# Single substitutions in a minibinder against acylphosphatase

The target is an acylphosphatase from Chloroflexota.

Target sequence: MDEVKQLYAIVHGRVQGVSFRYYTVQTARTLGLTGWVRNLPDGTVEVLAEGPCPPLEQLLAWLHEGSPAAVVKHVHYEWRDASGEYRDFRTRYFND

Starting binder sequence: MAELQRRARGLLIEPEVKAEVRRNLGKVARLRRAGDTRRARAALQYVASALANIAEDLEDPVAIEGPRPDDVAGARQLRRMHEIALALL

The predicted pose of the binder on its target:
Amino acid sequence: MDEVKQLYAIVHGRVQGVSFRYYTVQTARTLGLTGWVRNLPDGTVEVLAEGPCPPLEQLLAWLHEGSPAAVVKHVHYEWRDASGEYRDFRTRYFND
Amino acid sequence: MAELQRRARGLLIEPEVKAEVRRNLGKVARLRRAGDTRRARAALQYVASALANIAEDLEDPVAIEGPRPDDVAGARQLRRMHEIALALL
Repeated sequence: MDEVKQLYAIVHGRVQGVSFRYYTVQTARTLGLTGWVRNLPDGTVEVLAEGPCPPLEQLLAWLHEGSPAAVVKHVHYEWRDASGEYRDFRTRYFND
Repeated sequence: MAELQRRARGLLIEPEVKAEVRRNLGKVARLRRAGDTRRARAALQYVASALANIAEDLEDPVAIEGPRPDDVAGARQLRRMHEIALALL
């Protein structure tokens, strides 16, 4: 029953330049999740996380709060099948 | 372009991130040589954004482990490269 899922999210608001990616990595690692987080050119933060649903739900809840300096206005999210391709959680700078 | 590729070889950042920067600059260079100006410009804009984001992360004082001695130097290098990339756009 430990089905691994993927949470894909786009976080809107004042979310760049406020350490958002740093805190996302720390939160995801504490939850034992794999995947990545990155800034998008439109000012949003893109998150992809894989793991069991309970810790993924915890990460999703945290994304609505964000880092201390952030002002999160909206979180778009999707549930997907996990790819199984990630071994850690890190900041990513490129699509590939 | 040669200037950016040269500077990328000397970046004082994590090896995996450095490799990604070098690979993506190589893509820009290949597209420019092929005359694919539109795709080359898009790829370069993408690299410029990445350079700024990497620098921002190295400059972030909130990092729990604290900045490594090379983080300041690496961030300075990336900021210089970001300016060069913008000038090429």

All structures and outcomes described here are computational predictions, assessed at the binding interface, and none is measured.

## 1. D57Q

D57Q replaces Asp57 in binder helix 3, which forms a salt bridge with target Arg21 and both hydrogen-bonds to and rests against target Tyr93. The variant is predicted to bind far more loosely than the starting design and is dropped. Its pose is too uncertain to assign contacts. Neutral glutamine cannot keep the salt bridge, and its extra length may also disturb the hydrogen bond.

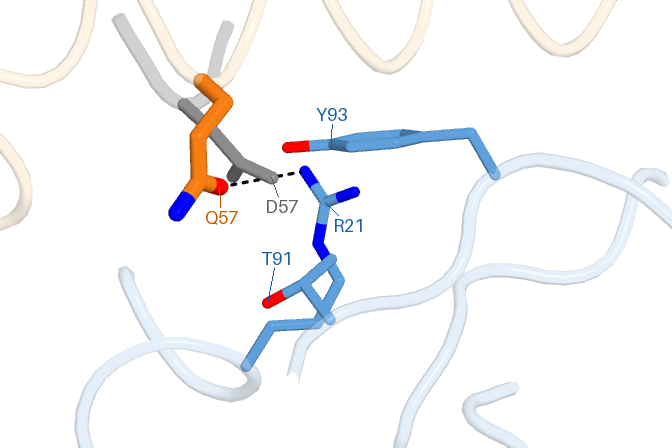
D57Q with target Arg21, Thr91 and Tyr93, showing the old side chain in gray, the new one in orange and target residues in blue. The close-ups each come from a single predicted structure, whose polar contacts are dashed; the text counts only contacts that most of the models share.

## 2. E20V

E20V changes Glu20 in binder helix 2, which lies against target Phe94. The substitution impairs predicted binding and is not kept. Val20 still meets Phe94, but binder Tyr46 loses its contact with that ring and its hydrogen bonds to target Arg38 and the target Asn95 backbone. Valine's branched shape may shift the packing around Phe94.

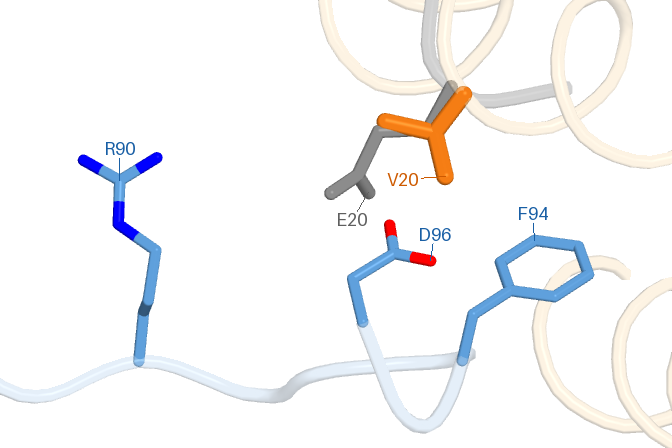
E20V with target Arg90, Phe94 and Asp96.

## 3. I54W

I54W enlarges Ile54 in binder helix 3, which sits against target Tyr93. In the model, the variant looks like a much worse binder than the starting design, which is retained. No reliable pose emerges, possibly because the space beside Tyr93 cannot hold an indole ring.

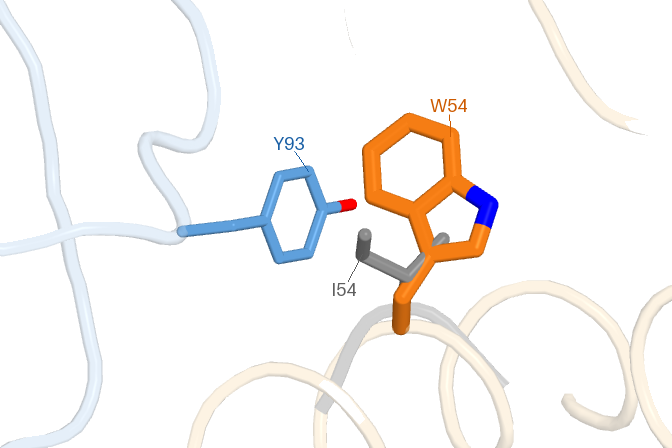
I54W with target Tyr93.

## 4. S49F

S49F replaces Ser49 in binder helix 3, which has no consistent contact with the target. Predicted affinity is greatly improved, and this variant becomes the best design so far. Phe49 lies against target Asn39, Leu40 and Pro41. Binder Tyr46 also gains contact with Pro41, although it loses its hydrogen bonds to target Asn95 in this model. The phenyl ring probably buries a partly nonpolar surface that serine is too small to reach.

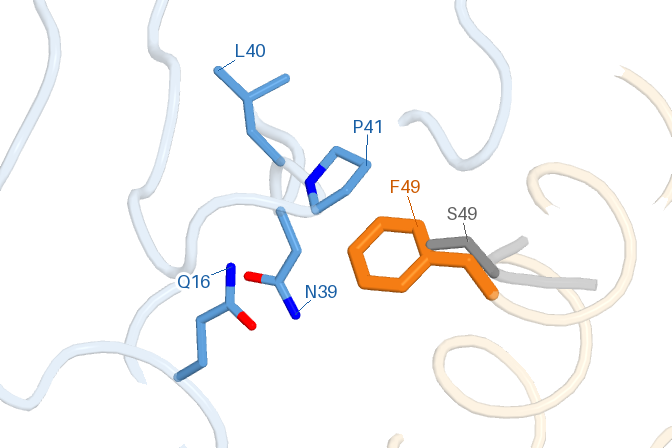
S49F with target Gln16, Asn39, Leu40 and Pro41.

## 5. P61K

P61K changes Pro61 in binder helix 3, which makes no stable target contact. With this substitution, affinity is expected to rise, and it is carried forward alongside S49F. Lys61 only grazes target Tyr22. Elsewhere, binder Asn53 gains packing and a backbone hydrogen bond with target Arg21, binder Asp60 settles against target Ser19, and binder Val62 leaves target Tyr22 and Tyr23. The benefit may therefore be indirect: removing proline frees the backbone and could let this stretch of helix reseat.

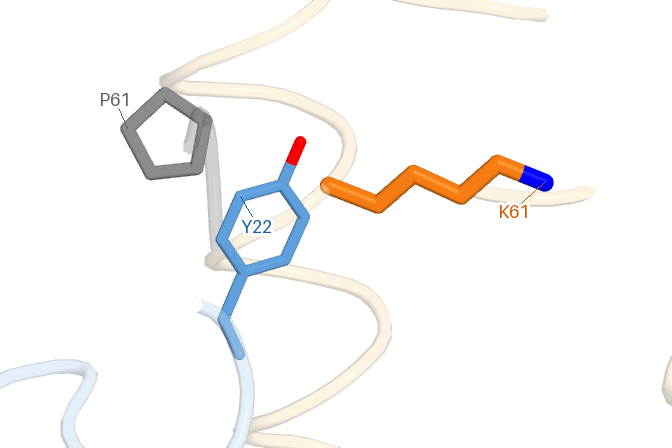
P61K with target Tyr22, the previous binder superimposed on the new pose.

## 6. N24H

N24H replaces Asn24 in binder helix 2, which touches target Phe94. The variant is predicted to be on par with the best design so far and is not adopted. His24 keeps that contact and adds a hydrogen bond to target Asp96. This last residue of the chain may be too mobile for the bond to matter much.

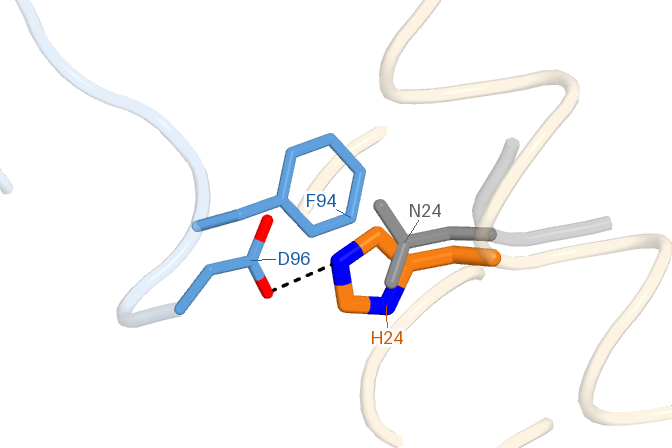
N24H with target Phe94 and Asp96.

## 7. N53R

N53R changes Asn53 in binder helix 3, which nestles among target Arg21, Asn39 and Tyr93, with a hydrogen bond to Asn39 and a backbone hydrogen bond to Arg21. The variant is computed to bind much more loosely and is discarded. Arg53 keeps the packing and the backbone bond but loses the bond to Asn39 and brings a positive charge close to Arg21. Binder Glu56 also loses its hydrogen bond to the target Gly17 backbone. Repulsion probably compounds the loss of a close polar fit.

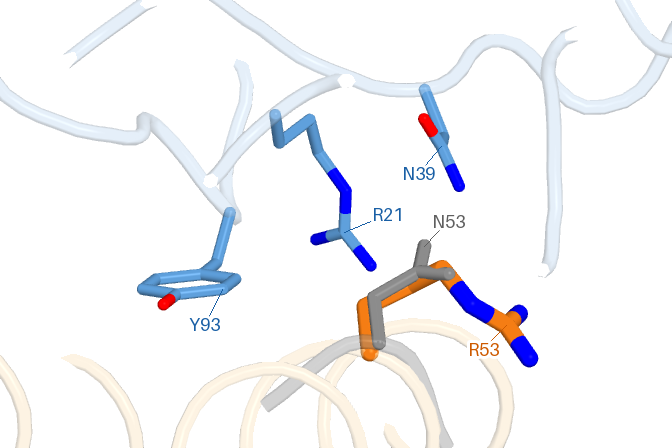
N53R with target Arg21, Asn39 and Tyr93.

## 8. V47L

V47L lengthens Val47 in binder helix 3, which only brushes target Phe94. The substitution has no clear effect on predicted binding, so valine stays. Leu47 makes fuller contact with Phe94, but several binder residues already surround that ring, perhaps leaving little to gain.

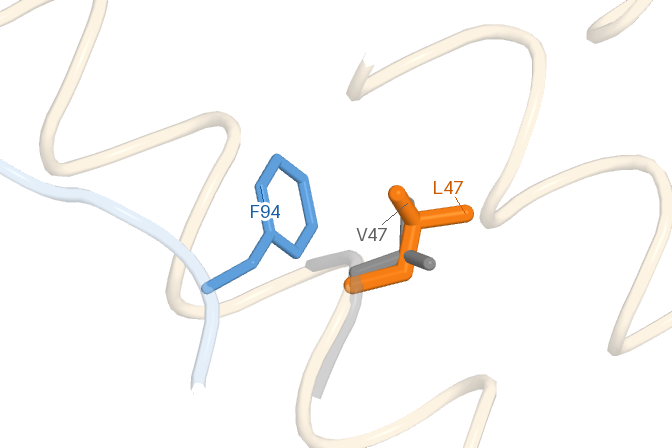
V47L with target Phe94.

## 9. N53D

N53D puts a carboxylate in place of the amide of binder Asn53, which contacts target Arg21, Asn39 and Tyr93. The modelled variant looks like a far worse binder than the best design so far and is set aside. Asp53 keeps both hydrogen bonds and forms a salt bridge with Arg21, though it no longer packs against that residue, and binder Asp60 loses contact with target Tyr22. These contacts do not readily explain so large a drop. Stripping water from a charge near binder Glu56 and Asp57 may cost more than the salt bridge returns.

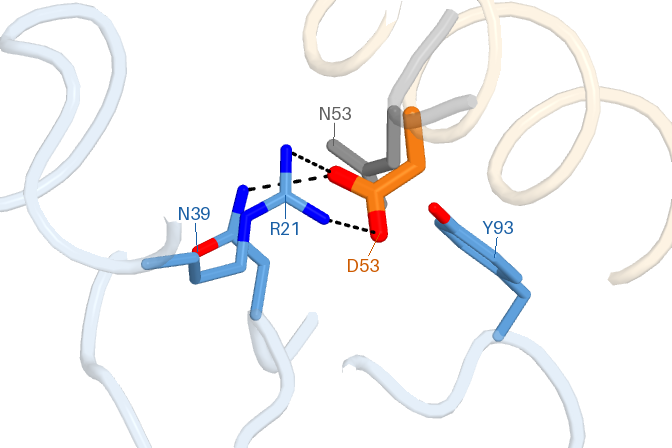
N53D with target Arg21, Asn39 and Tyr93.

## 10. I64Y

I64Y replaces Ile64 in binder helix 3, which rests on target Tyr22 and Tyr23. Predicted affinity is essentially unaltered, and isoleucine is retained. Tyr64 touches both rings and reaches target Ser19, while binder Asp57 gains contact with target Thr91. Isoleucine may already supply most of the useful packing here.

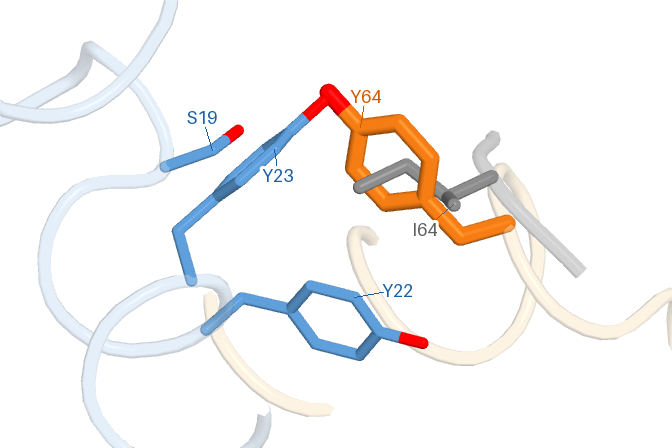
I64Y with target Ser19, Tyr22 and Tyr23.

## 11. E14Q

E14Q neutralizes Glu14, a binder loop residue in marginal contact with target Arg90. Affinity is expected to hold steady, and the substitution is not carried forward. Gln14 has no persistent target contact, which suggests that the original one contributes little.

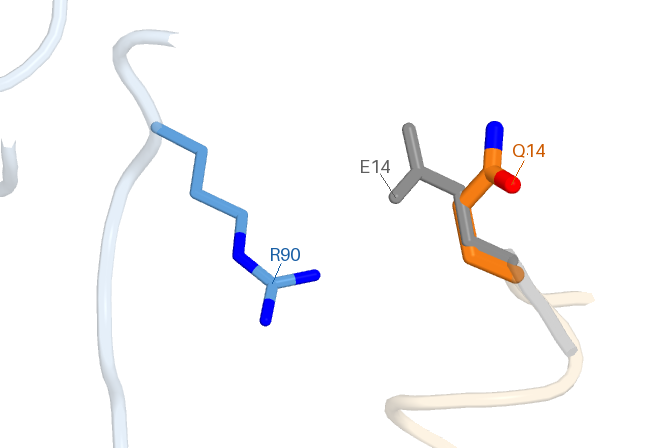
E14Q with target Arg90.

## 12. E20G

E20G removes the side chain of binder Glu20, which leans on target Phe94. The variant is predicted to be roughly level with the best design so far, which stays in place. Gly20 scarcely reaches Phe94, but binder Arg23 gains a salt bridge with target Asp96, and binder Asp57 a hydrogen bond to target Thr91. These may offset the lost packing. Glutamate thus seems dispensable, and the E20V penalty may reflect valine's shape, although the two variants have different parent designs.

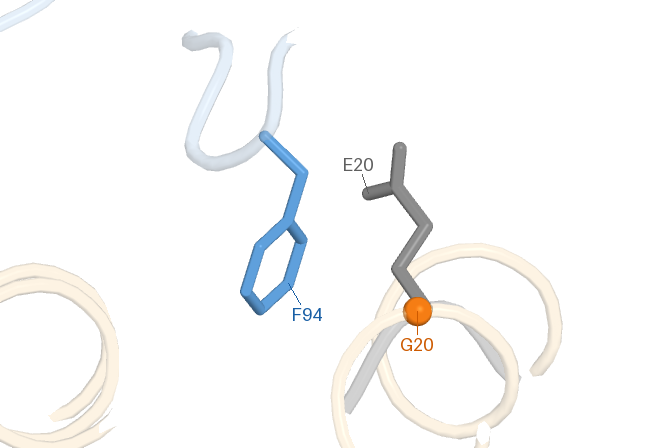
E20G with target Phe94.

## 13. N24F

N24F places an aromatic ring at binder Asn24, which adjoins target Phe94. The variant is computed to bind about as tightly as the best design so far and is not kept. Phe24 meets Phe94 and gains no other partner, so added hydrophobicity appears to offer little here.

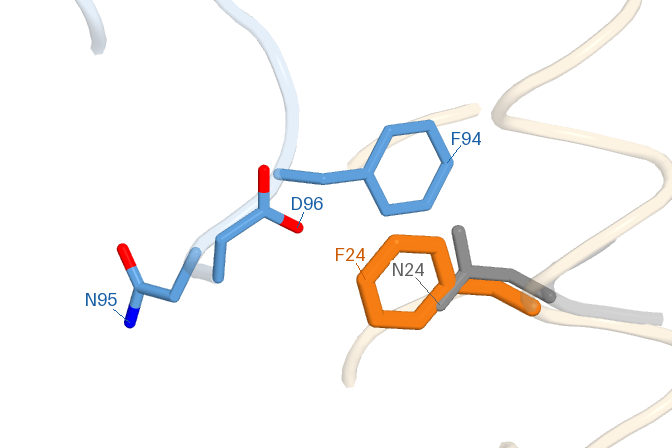
N24F with target Phe94, Asn95 and Asp96.

## 14. N53Y

N53Y enlarges binder Asn53, which sits among target Arg21, Asn39 and Tyr93. The substitution severely impairs predicted binding and is rejected. Tyr53 keeps the backbone bond to Arg21 and still touches Asn39 and Tyr93, but loses the hydrogen bond to Asn39 and the packing against Arg21. Binder Phe49 also comes away from target Asn39 and Leu40. The ring probably crowds the site and disturbs the neighbouring patch.

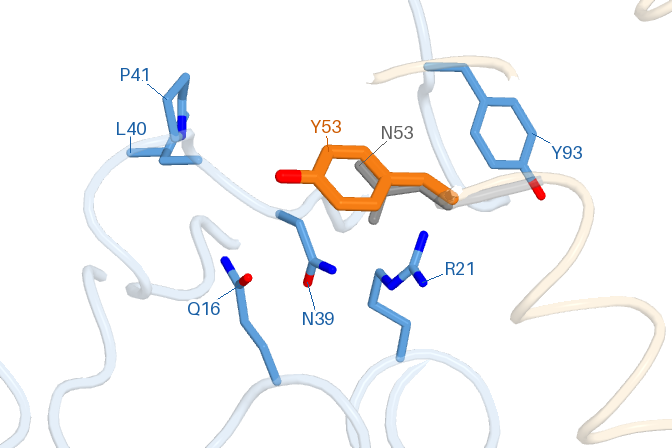
N53Y with target Gln16, Arg21, Asn39, Leu40, Pro41 and Tyr93.

## 15. N24R

N24R introduces a positive charge at binder Asn24, which contacts target Phe94. In the model, the variant looks neither better nor worse than the best design so far, and asparagine remains. Arg24 keeps the contact and hydrogen-bonds to the target Asn95 backbone. Competition from water may leave that bond with little net value.

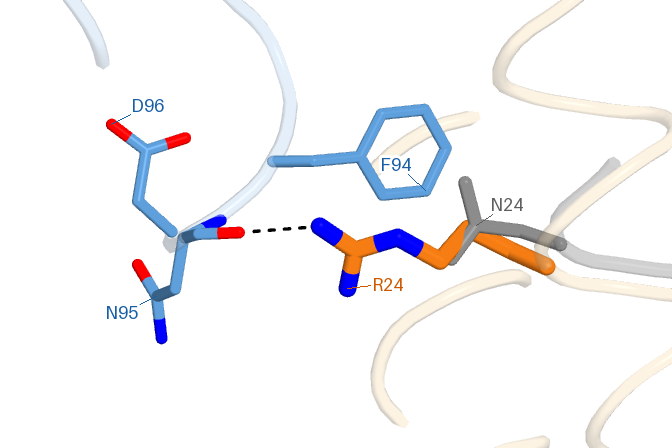
N24R with target Phe94, Asn95 and Asp96.

## 16. I64L

I64L swaps binder Ile64, which lies against target Tyr22 and Tyr23, for its isomer. Computed affinity is about the same, and the substitution is not adopted. Leu64 touches both tyrosines, and binder Lys61 makes fuller contact with Tyr22. This surface seems to accept hydrophobic side chains of several shapes.

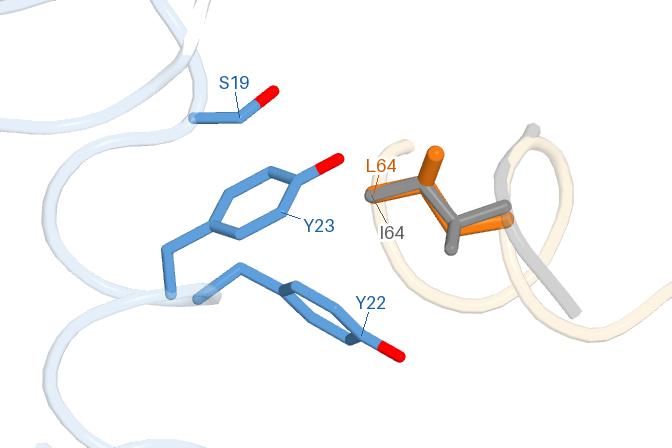
I64L with target Ser19, Tyr22 and Tyr23.

## Final design and what the predictions favor

The best design overall carries S49F and P61K and is predicted to bind far better than the starting design, with a confidently modelled interface.

Final binder sequence: MAELQRRARGLLIEPEVKAEVRRNLGKVARLRRAGDTRRARAALQYVAFALANIAEDLEDKVAIEGPRPDDVAGARQLRRMHEIALALL

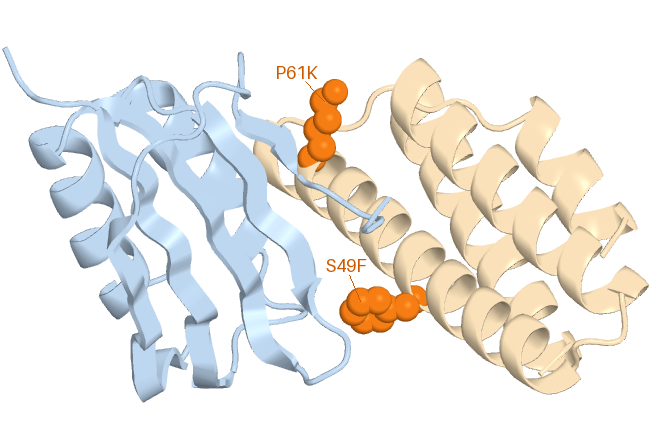
The final complex, with the target in pale blue, the binder in pale orange and the side chains introduced by S49F and P61K as orange spheres.

The predictions favor a binder whose helix 3 closely fits target Arg21, Asn39 and Tyr93. That means a small neutral amide at binder position 53, a moderately sized aliphatic side chain at 54 and aspartate at 57, which joins binder Glu56 in pairing with Arg21. The largest gain comes from an aromatic ring at binder position 49, covering target Asn39, Leu40 and Pro41. Lysine in place of proline at binder position 61 helps further, probably through the backbone.

Around this core, binder Val21, Tyr46 and Ala50 contact target Phe94, and binder Glu16 pairs with target Arg90, although these positions are untested. Binder positions 14, 24, 47 and 64 tolerate the substitutions tried, but extra contacts there bring no clear predicted gain. The predictions argue against charge or bulk at binder position 53, tryptophan at 54, glutamine in place of the acid at 57 and, less strongly, valine at 20.